Scientist: The target is the DUF600 domain-containing protein from Actinomadura: MTDPEFDAEASTAALTAVGEAIVGNAEYQDGWAALSLVATFGGGTESMFGYVYFDDGSWEARTPKGWDVLDGLGALREAMAVPGEPGWKACLLQLRRADLRLGIDVEYDDAERWKVRPDDLERSVERLRPA

The starting minibinder is: QSSKKKVMSFKLSEITVEEILEAFENDEDFGKLLKAMKEKDGLYDDFVEKLQELKDHVGESQGVELIKVEDKNGKIFKLEIKVDKNGNIEFTLD

Backbone model:
């Protein structure tokens, strides 16, 4: 066993593919300044939700059309897998239209780290806004 | 019918979580989804809790969520949940 426990080239390729799927997605062609996506994985389930942010400071709930972005995040998670260890449980993707640099944070312990709380909706969504 | 999608819609102020689940159970496709959720430890209970949370906060939330559930045979269910500020909830099973 001579390779790293995860394949850094495969992980970079997977993240690039996710970014390309986001930029090419019908939901993200015009009118947004930033976006956030949260995905969770575990227990035989995968889920995703997201928001777009506009120049006037407003936001709206928006997910990618289709399933390619969530599928791509699944491939990224698999590429980052370390044998004998659990994968991350959640990720936050952030992208600003002005620079198109996709940011990703992963969470191994708290699947609810980026949960949007209905009783604290505005603050929850603002915590996800790209800086 | 060659349509791949099934849609159910409810007004959360007018229906209980139990009634939503009964409607799922009475539908062939949504019923199979519930069975798949029950095959996973805690997943069905988490789904019920999610529905109750949305119902408890009608008018305070909105969102679109994509969920994939794999059953014991490897079949993938693709569920989209949309909730608006008026408490209208729409489930789309792809």
């Amino acid at each position: 066993m001579t390779d790293p426990e995860f394949d850094a080239e495969a992980s970079t390729a997977a993240l690039t593919a996710v970014g390309e799927a986001i930029v090419g997605n019908a939901e993200y062609q015009d009118g947004w300044a930033a976006l956030s996506l949260v995905a969770t994985f575990g227990g035989g389930t995968e889920s995703m939700f997201g928001y777009v942010y506009f120049d006037d400071g407003s936001w709206e709930a928006r997910t990618p059309k289709g399933w390619d972005v969530l599928d791509g995040l699944g491939a990224l998670r698999e590429a980052m897998a370390v044998p004998g260890e659990p994968g991350w449980k959640a990720c936050l993707l952030q992208l600003r239209r002005a620079d198109l640099r996709l940011g990703i944070d992963v969470e191994y312990d708290d699947a609810e780290r980026w949960k949007v709380r209905p009783d604290d909706l505005e603050r929850s969504v603002e915590r996800l806004r790209p800086a | 019918q060659s349509s791949k999608k099934k849609v159910m819609s409810f007004k959360l102020s007018e229906i209980t979580v139990e009634e939503i689940l009964e409607a799922f159970e009475n539908d062939e496709d949504f019923g199979k989804l519930l069975k798949a959720m029950k095959e996973k430890d805690g997943l069905y209970d988490d789904f019920v809790e999610k529905l109750q949370e949305l119902k408890d906060h009608v008018g305070e939330s909105q969102g679109v969520e994509l969920i994939k559930v794999e059953d014991k045979n490897g079949k993938i269910f693709k569920l989209e949940i949309k909730v608006d500020k008026n408490g209208n909830i729409e489930f789309t099973l792809d």

Colleague: Every structure and outcome here is a computed prediction, with no lab measurement behind it.

Scientist: What does Glu60Lys + Asp94Glu do?

Colleague: The modelled interface improves, making this candidate the incumbent. Binder residue 94 keeps its hydrogen bond to target Trp67, while loop residue 60 only grazes the target either way. Removing a negative charge near target Asp119 may help, but the contacts show no clear cause.

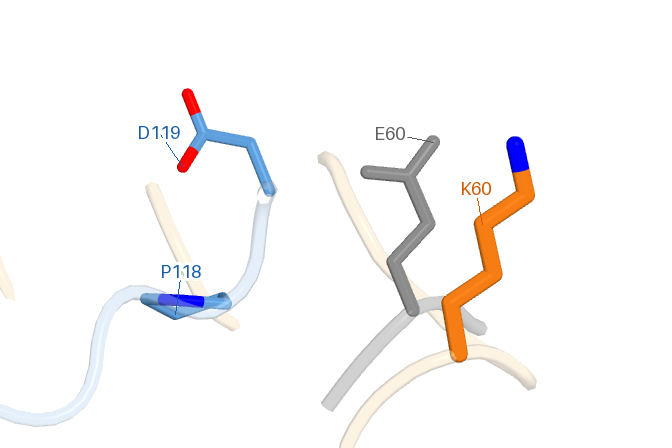
Glu60Lys near target Pro118 and Asp119, with the old side chain gray, the new one orange and target residues blue. In every panel, a dashed line is a polar contact in that particular model; some don't hold up in repeat predictions, and the text doesn't count them.

Scientist: And Gln62Val + Lys78Val?

Colleague: Predicted binding is far weaker, so both are dropped. Binder Gln62 rests on target Trp59, and Lys78 on target Trp67. With the two short, branched valines, no reliable pose emerges, and either could be responsible.

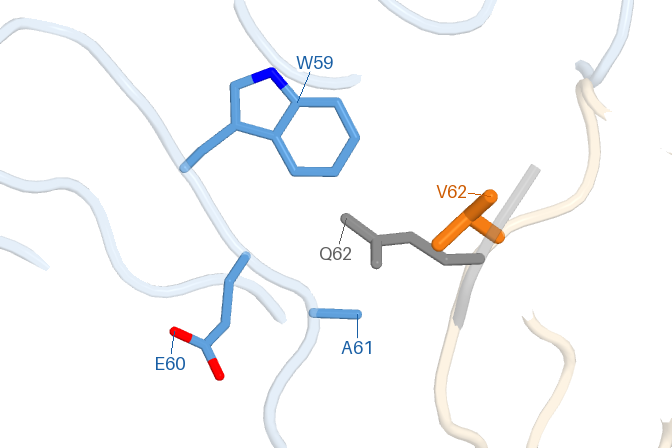
Gln62Val beside target Trp59, Glu60 and Ala61.

Scientist: How about His57Met + Glu70Thr?

Colleague: The pair is predicted to be advantageous and is carried forward. In the binder's third helix, Met57 keeps histidine's contact with target Pro118 but leaves Asp119; a flexible, nonpolar chain plausibly suits the proline ring. Thr70, a good strand former, preserves the backbone hydrogen bond to target Gly44. Binder Asp56 and Glu53 also gain contact with Pro118, and Glu49 forms a salt bridge with target Lys115.

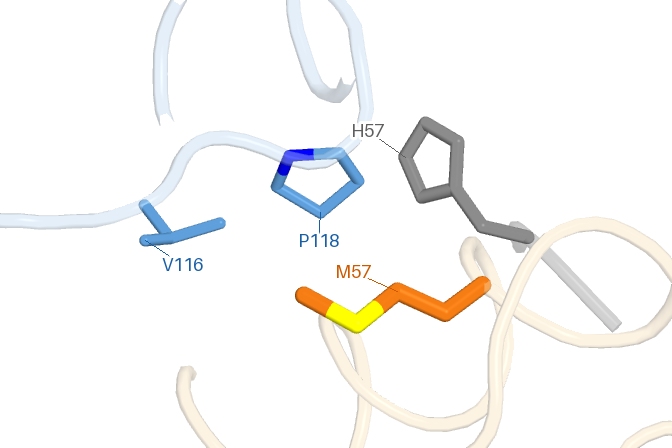
His57Met near target Val116 and Pro118, with the old binder laid onto the new pose.

Scientist: What happens with Met57Tyr + Glu94Asn?

Colleague: The modelled interface deteriorates, and the incumbent stays. Tyr57 still meets target Pro118, but binder Glu49, Asp56 and Ser61 lose contacts, perhaps because the bulky ring shifts the helix. Asn94 also lacks the hydrogen bond to target Trp67.

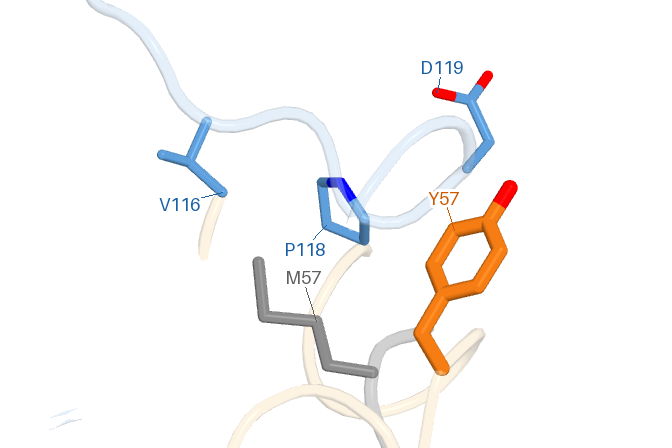
Met57Tyr beside target Val116, Pro118 and Asp119.

Scientist: Lys40His + Glu53Asp?

Colleague: This is expected to enhance affinity and becomes the incumbent. Where lysine only brushes the target's Gly43 and Gly44, His40 lies against both and hydrogen-bonds to the Gly43 backbone. Glycines leave backbone exposed, which may suit a flat, polar ring. Asp53 retains glutamate's salt bridge to target Lys115 and its Pro118 contact. Neither mutation is tested alone.

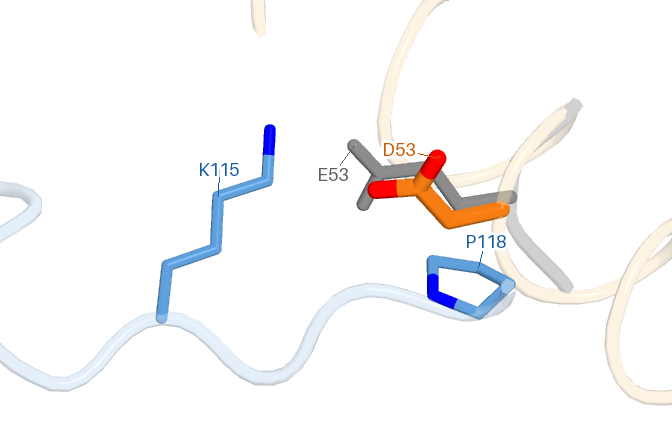
Glu53Asp with target Lys115 and Pro118.

Scientist: What comes of Lys4Phe + Lys78Arg?

Colleague: They are predicted to be harmless, but bring no gain and aren't kept. Binder position 4 has no lasting target contact either way. Arg78 stays on target Trp67 and adds a salt bridge to Asp71, with no evident payoff.

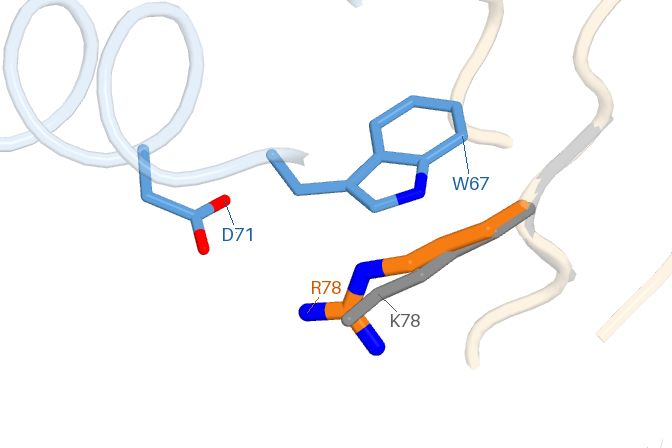
Lys78Arg with target Trp67 and Asp71.

Scientist: And Leu79Ile + Glu94Arg?

Colleague: Predicted binding is about the same, so the incumbent holds. Binder residue 79 only skims target Trp67 in both forms. Arg94 gives up the hydrogen bond to that tryptophan, suggesting the bond is dispensable.

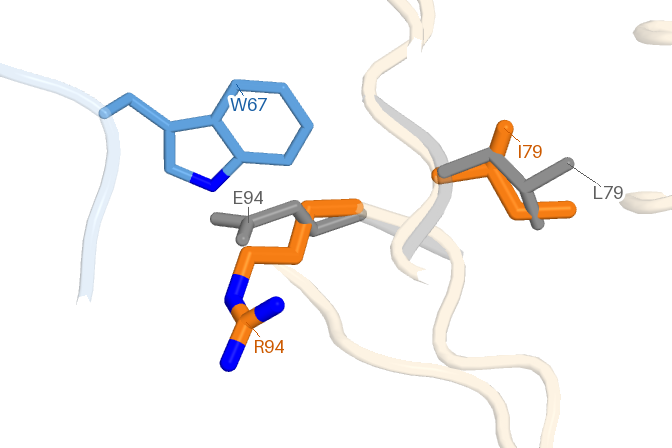
Glu94Arg and Leu79Ile near target Trp67.

Scientist: What about Lys78Arg + Glu94Gln?

Colleague: The modelled interface neither improves nor deteriorates, and neither mutation is adopted. Arg78 again reaches target Asp71, while Gln94 loses glutamate's bond to target Trp67. These could cancel, but the previous candidates suggest that each matters little.

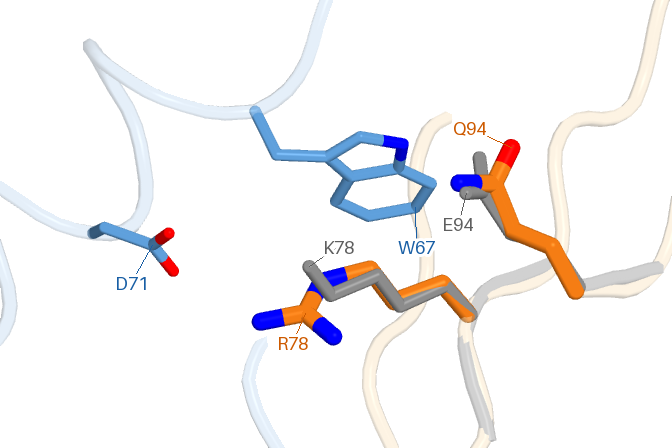
Lys78Arg and Glu94Gln around target Trp67 and Asp71.

Scientist: How does Lys68Ala + Val69Asp fare?

Colleague: It is predicted to be severely damaging and is rejected. Lys68, on the binder's second strand, forms salt bridges with target Glu46 and Asp71 and lies against Trp67 and Leu70. Alanine keeps only the Trp67 contact and the backbone bond to Glu46. Residue 69 hardly meets the target, but aspartate is a poor strand former and might unsettle the pairing. Either change could explain the loss.

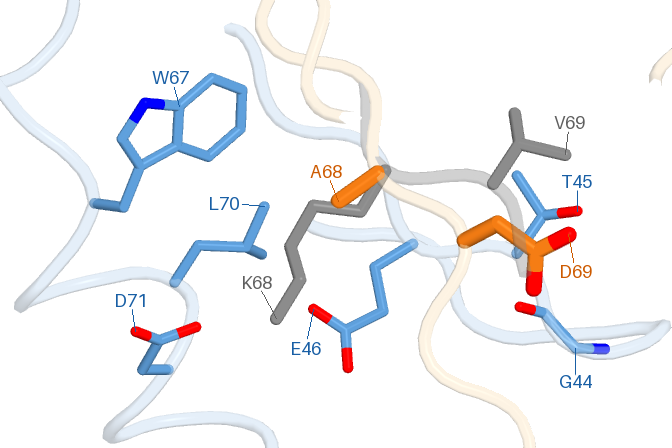
Lys68Ala and Val69Asp among target Gly44, Thr45, Glu46, Trp67, Leu70 and Asp71.

Scientist: Val64His + Leu66Gln?

Colleague: Both are predicted to be tolerated, without displacing the incumbent. His64 extends valine's contact with target Thr63 to Ala61 and Arg62. Gln66 keeps leucine's packing and backbone bond to target Met48, adding hydrogen bonds to the backbone of target Pro64 and Gly66. Those may only repay the cost of taking polar groups out of water.

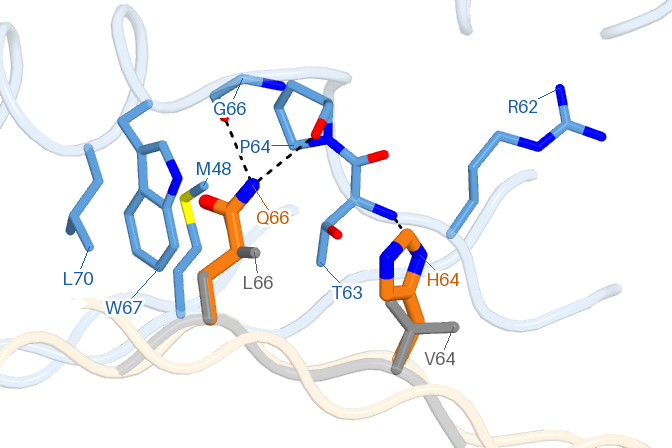
Leu66Gln and Val64His near target Met48, Arg62, Thr63, Pro64, Gly66 and Trp67.

Scientist: What follows from Glu49Leu + Ile67Met?

Colleague: Expected affinity hardly moves, so we keep the incumbent. Leu49 loses the salt bridge to target Lys115, but also removes a like charge near target Glu112, possibly an even trade. Met67 settles on target Ser47, which isoleucine only grazes.

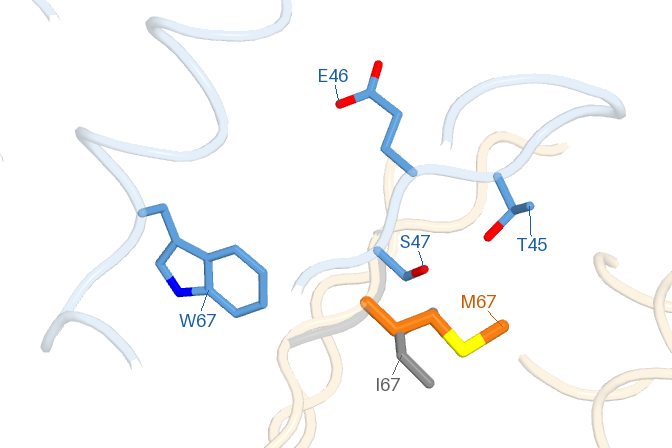
Ile67Met beside target Thr45, Glu46, Ser47 and Trp67.

Scientist: And Met57Ile + Lys68Asn?

Colleague: This candidate is predicted to be harmless and goes no further. Ile57 maintains nonpolar contact with target Pro118. Asn68 loses both salt bridges and the Leu70 contact, yet keeps its backbone bonds, touches target Trp67 and hydrogen-bonds to Glu46. A positive charge therefore seems optional here.

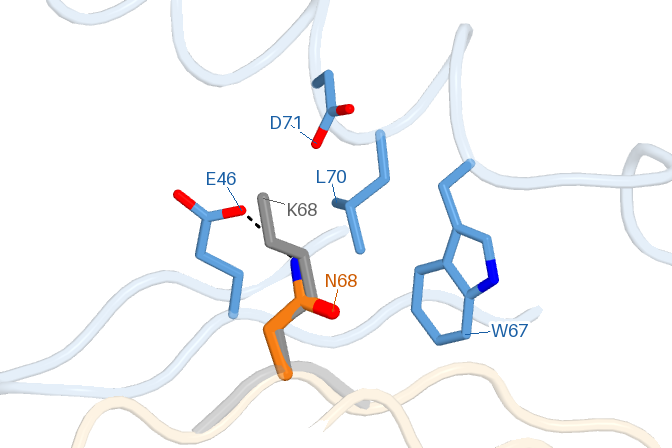
Lys68Asn with target Glu46, Trp67, Leu70 and Asp71.

Scientist: What does Glu49Arg + Asp56Glu change?

Colleague: Very little in predicted binding, and the incumbent remains. Arg49 has no stable target contact, so the Lys115 attraction and Glu112 repulsion again vanish together. Glu56 rests on target Pro118 as aspartate does.

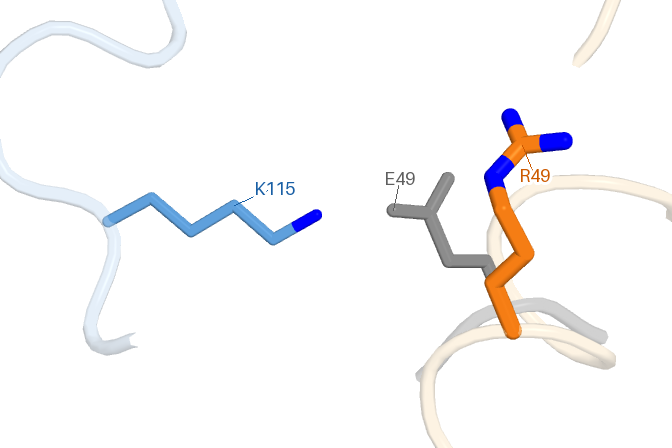
Glu49Arg near target Lys115.

Scientist: How about Gln62Glu + Lys78His?

Colleague: The modelled interface holds level, so neither is retained. Binder residue 62 only skirts the target in this pose, whether charged or neutral. His78 takes over lysine's contact with target Trp67, though binder Glu94 loses its hydrogen bond there.

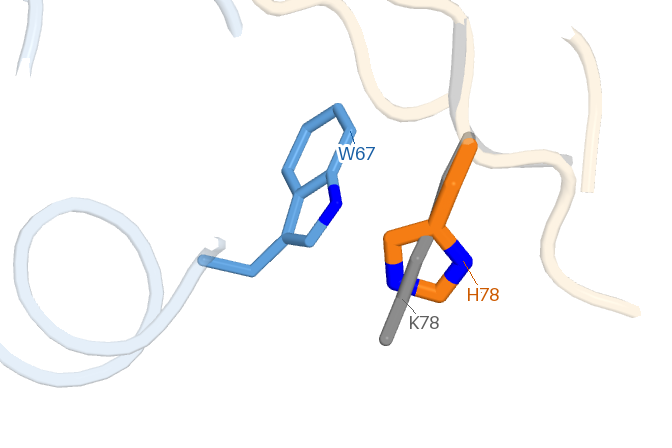
Lys78His beside target Trp67.

Scientist: Leu43Ala + Lys78Asn?

Colleague: They are predicted to be tolerated, with no change of incumbent. Ala43 gives up most of leucine's contact with target Thr45, apparently at little cost. Asn78 still lies on target Trp67, so that contact seems to need neither length nor charge.

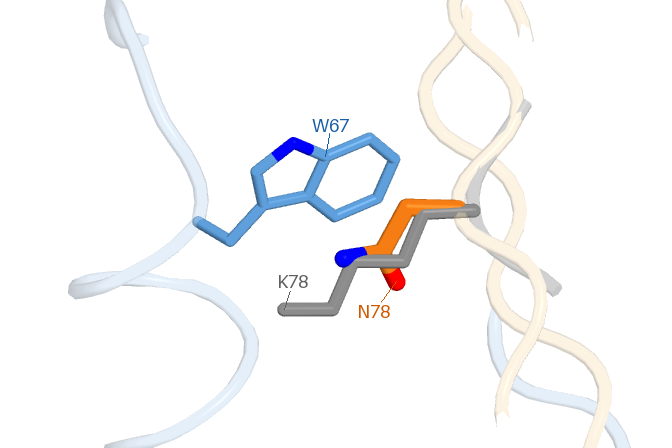
Lys78Asn beside target Trp67.

Scientist: What happens with Met57His + Thr70Glu?

Colleague: This is expected to reduce affinity sharply and is discarded. It restores two starting residues. His57 still touches target Pro118 and Glu70 still bonds to target Gly44, but binder Glu49, Asp56 and Ser61 lose their contacts, as they do with Tyr57. A ring at 57 may seat the helix poorly, though glutamate at 70 could also contribute.

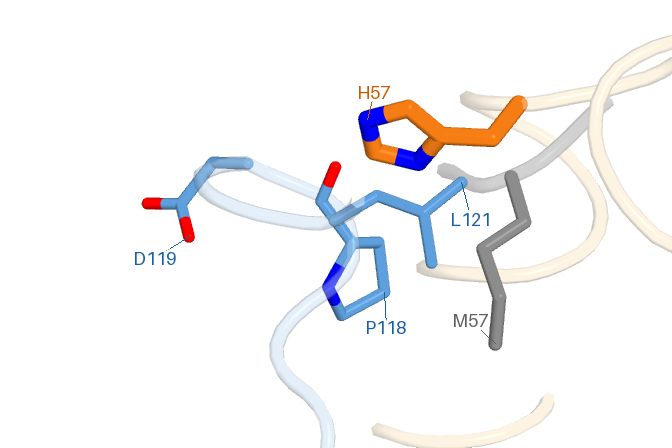
Met57His near target Pro118, Asp119 and Leu121.

Scientist: And Leu43Pro + Glu65Asp?

Colleague: Predicted binding is essentially unchanged, and the incumbent stands. Proline can disrupt a helix, yet Pro43 keeps the contact with target Thr45 and adds Gly43, while binder His40 slips off Gly44. Residue 65 only brushes target Met48 and Phe49 with either acid.

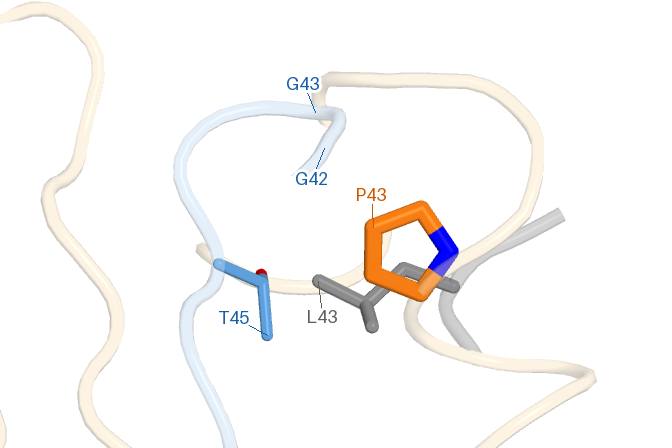
Leu43Pro beside target Gly42, Gly43 and Thr45.

Scientist: Which design comes out best overall?

Colleague: The one carrying Lys40His + Glu53Asp + His57Met + Glu60Lys + Glu70Thr + Asp94Glu. Its modelled interface is confident and far better than the starting one. Its sequence is: QSSKKKVMSFKLSEITVEEILEAFENDEDFGKLLKAMKEHDGLYDDFVEKLQDLKDMVGKSQGVELIKVTDKNGKIFKLEIKVDKNGNIEFTLE

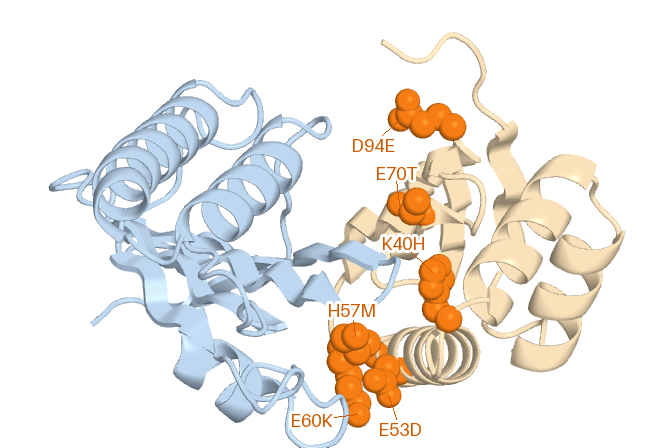
The final complex, with the target pale blue, the binder pale orange and side chains that differ from the start as orange spheres.

Scientist: So what does this target want from a binder?

Colleague: The predictions favor a strand whose residues 66, 68 and 70 pair through backbone with target Met48, Glu46 and Gly44. Leucine or glutamine at 66 and lysine or asparagine at 68 cover target Trp67, and threonine is favored at 70. The neighboring helix does best with methionine or isoleucine at 57 against target Pro118, and an acid at 53 facing Lys115. His40 suits the target's glycine loop, and Lys60 lies on target Leu121.

Binder positions 43, 49 and 94 accept varied side chains, as does 78 among the polar ones tried, and extra salt bridges don't ensure a gain. Avoid rings at 57, especially histidine with Glu70, as well as Ala68 with Asp69 and valines at both 62 and 78. All these mutations come in pairs, so individual credit and blame remain inferences.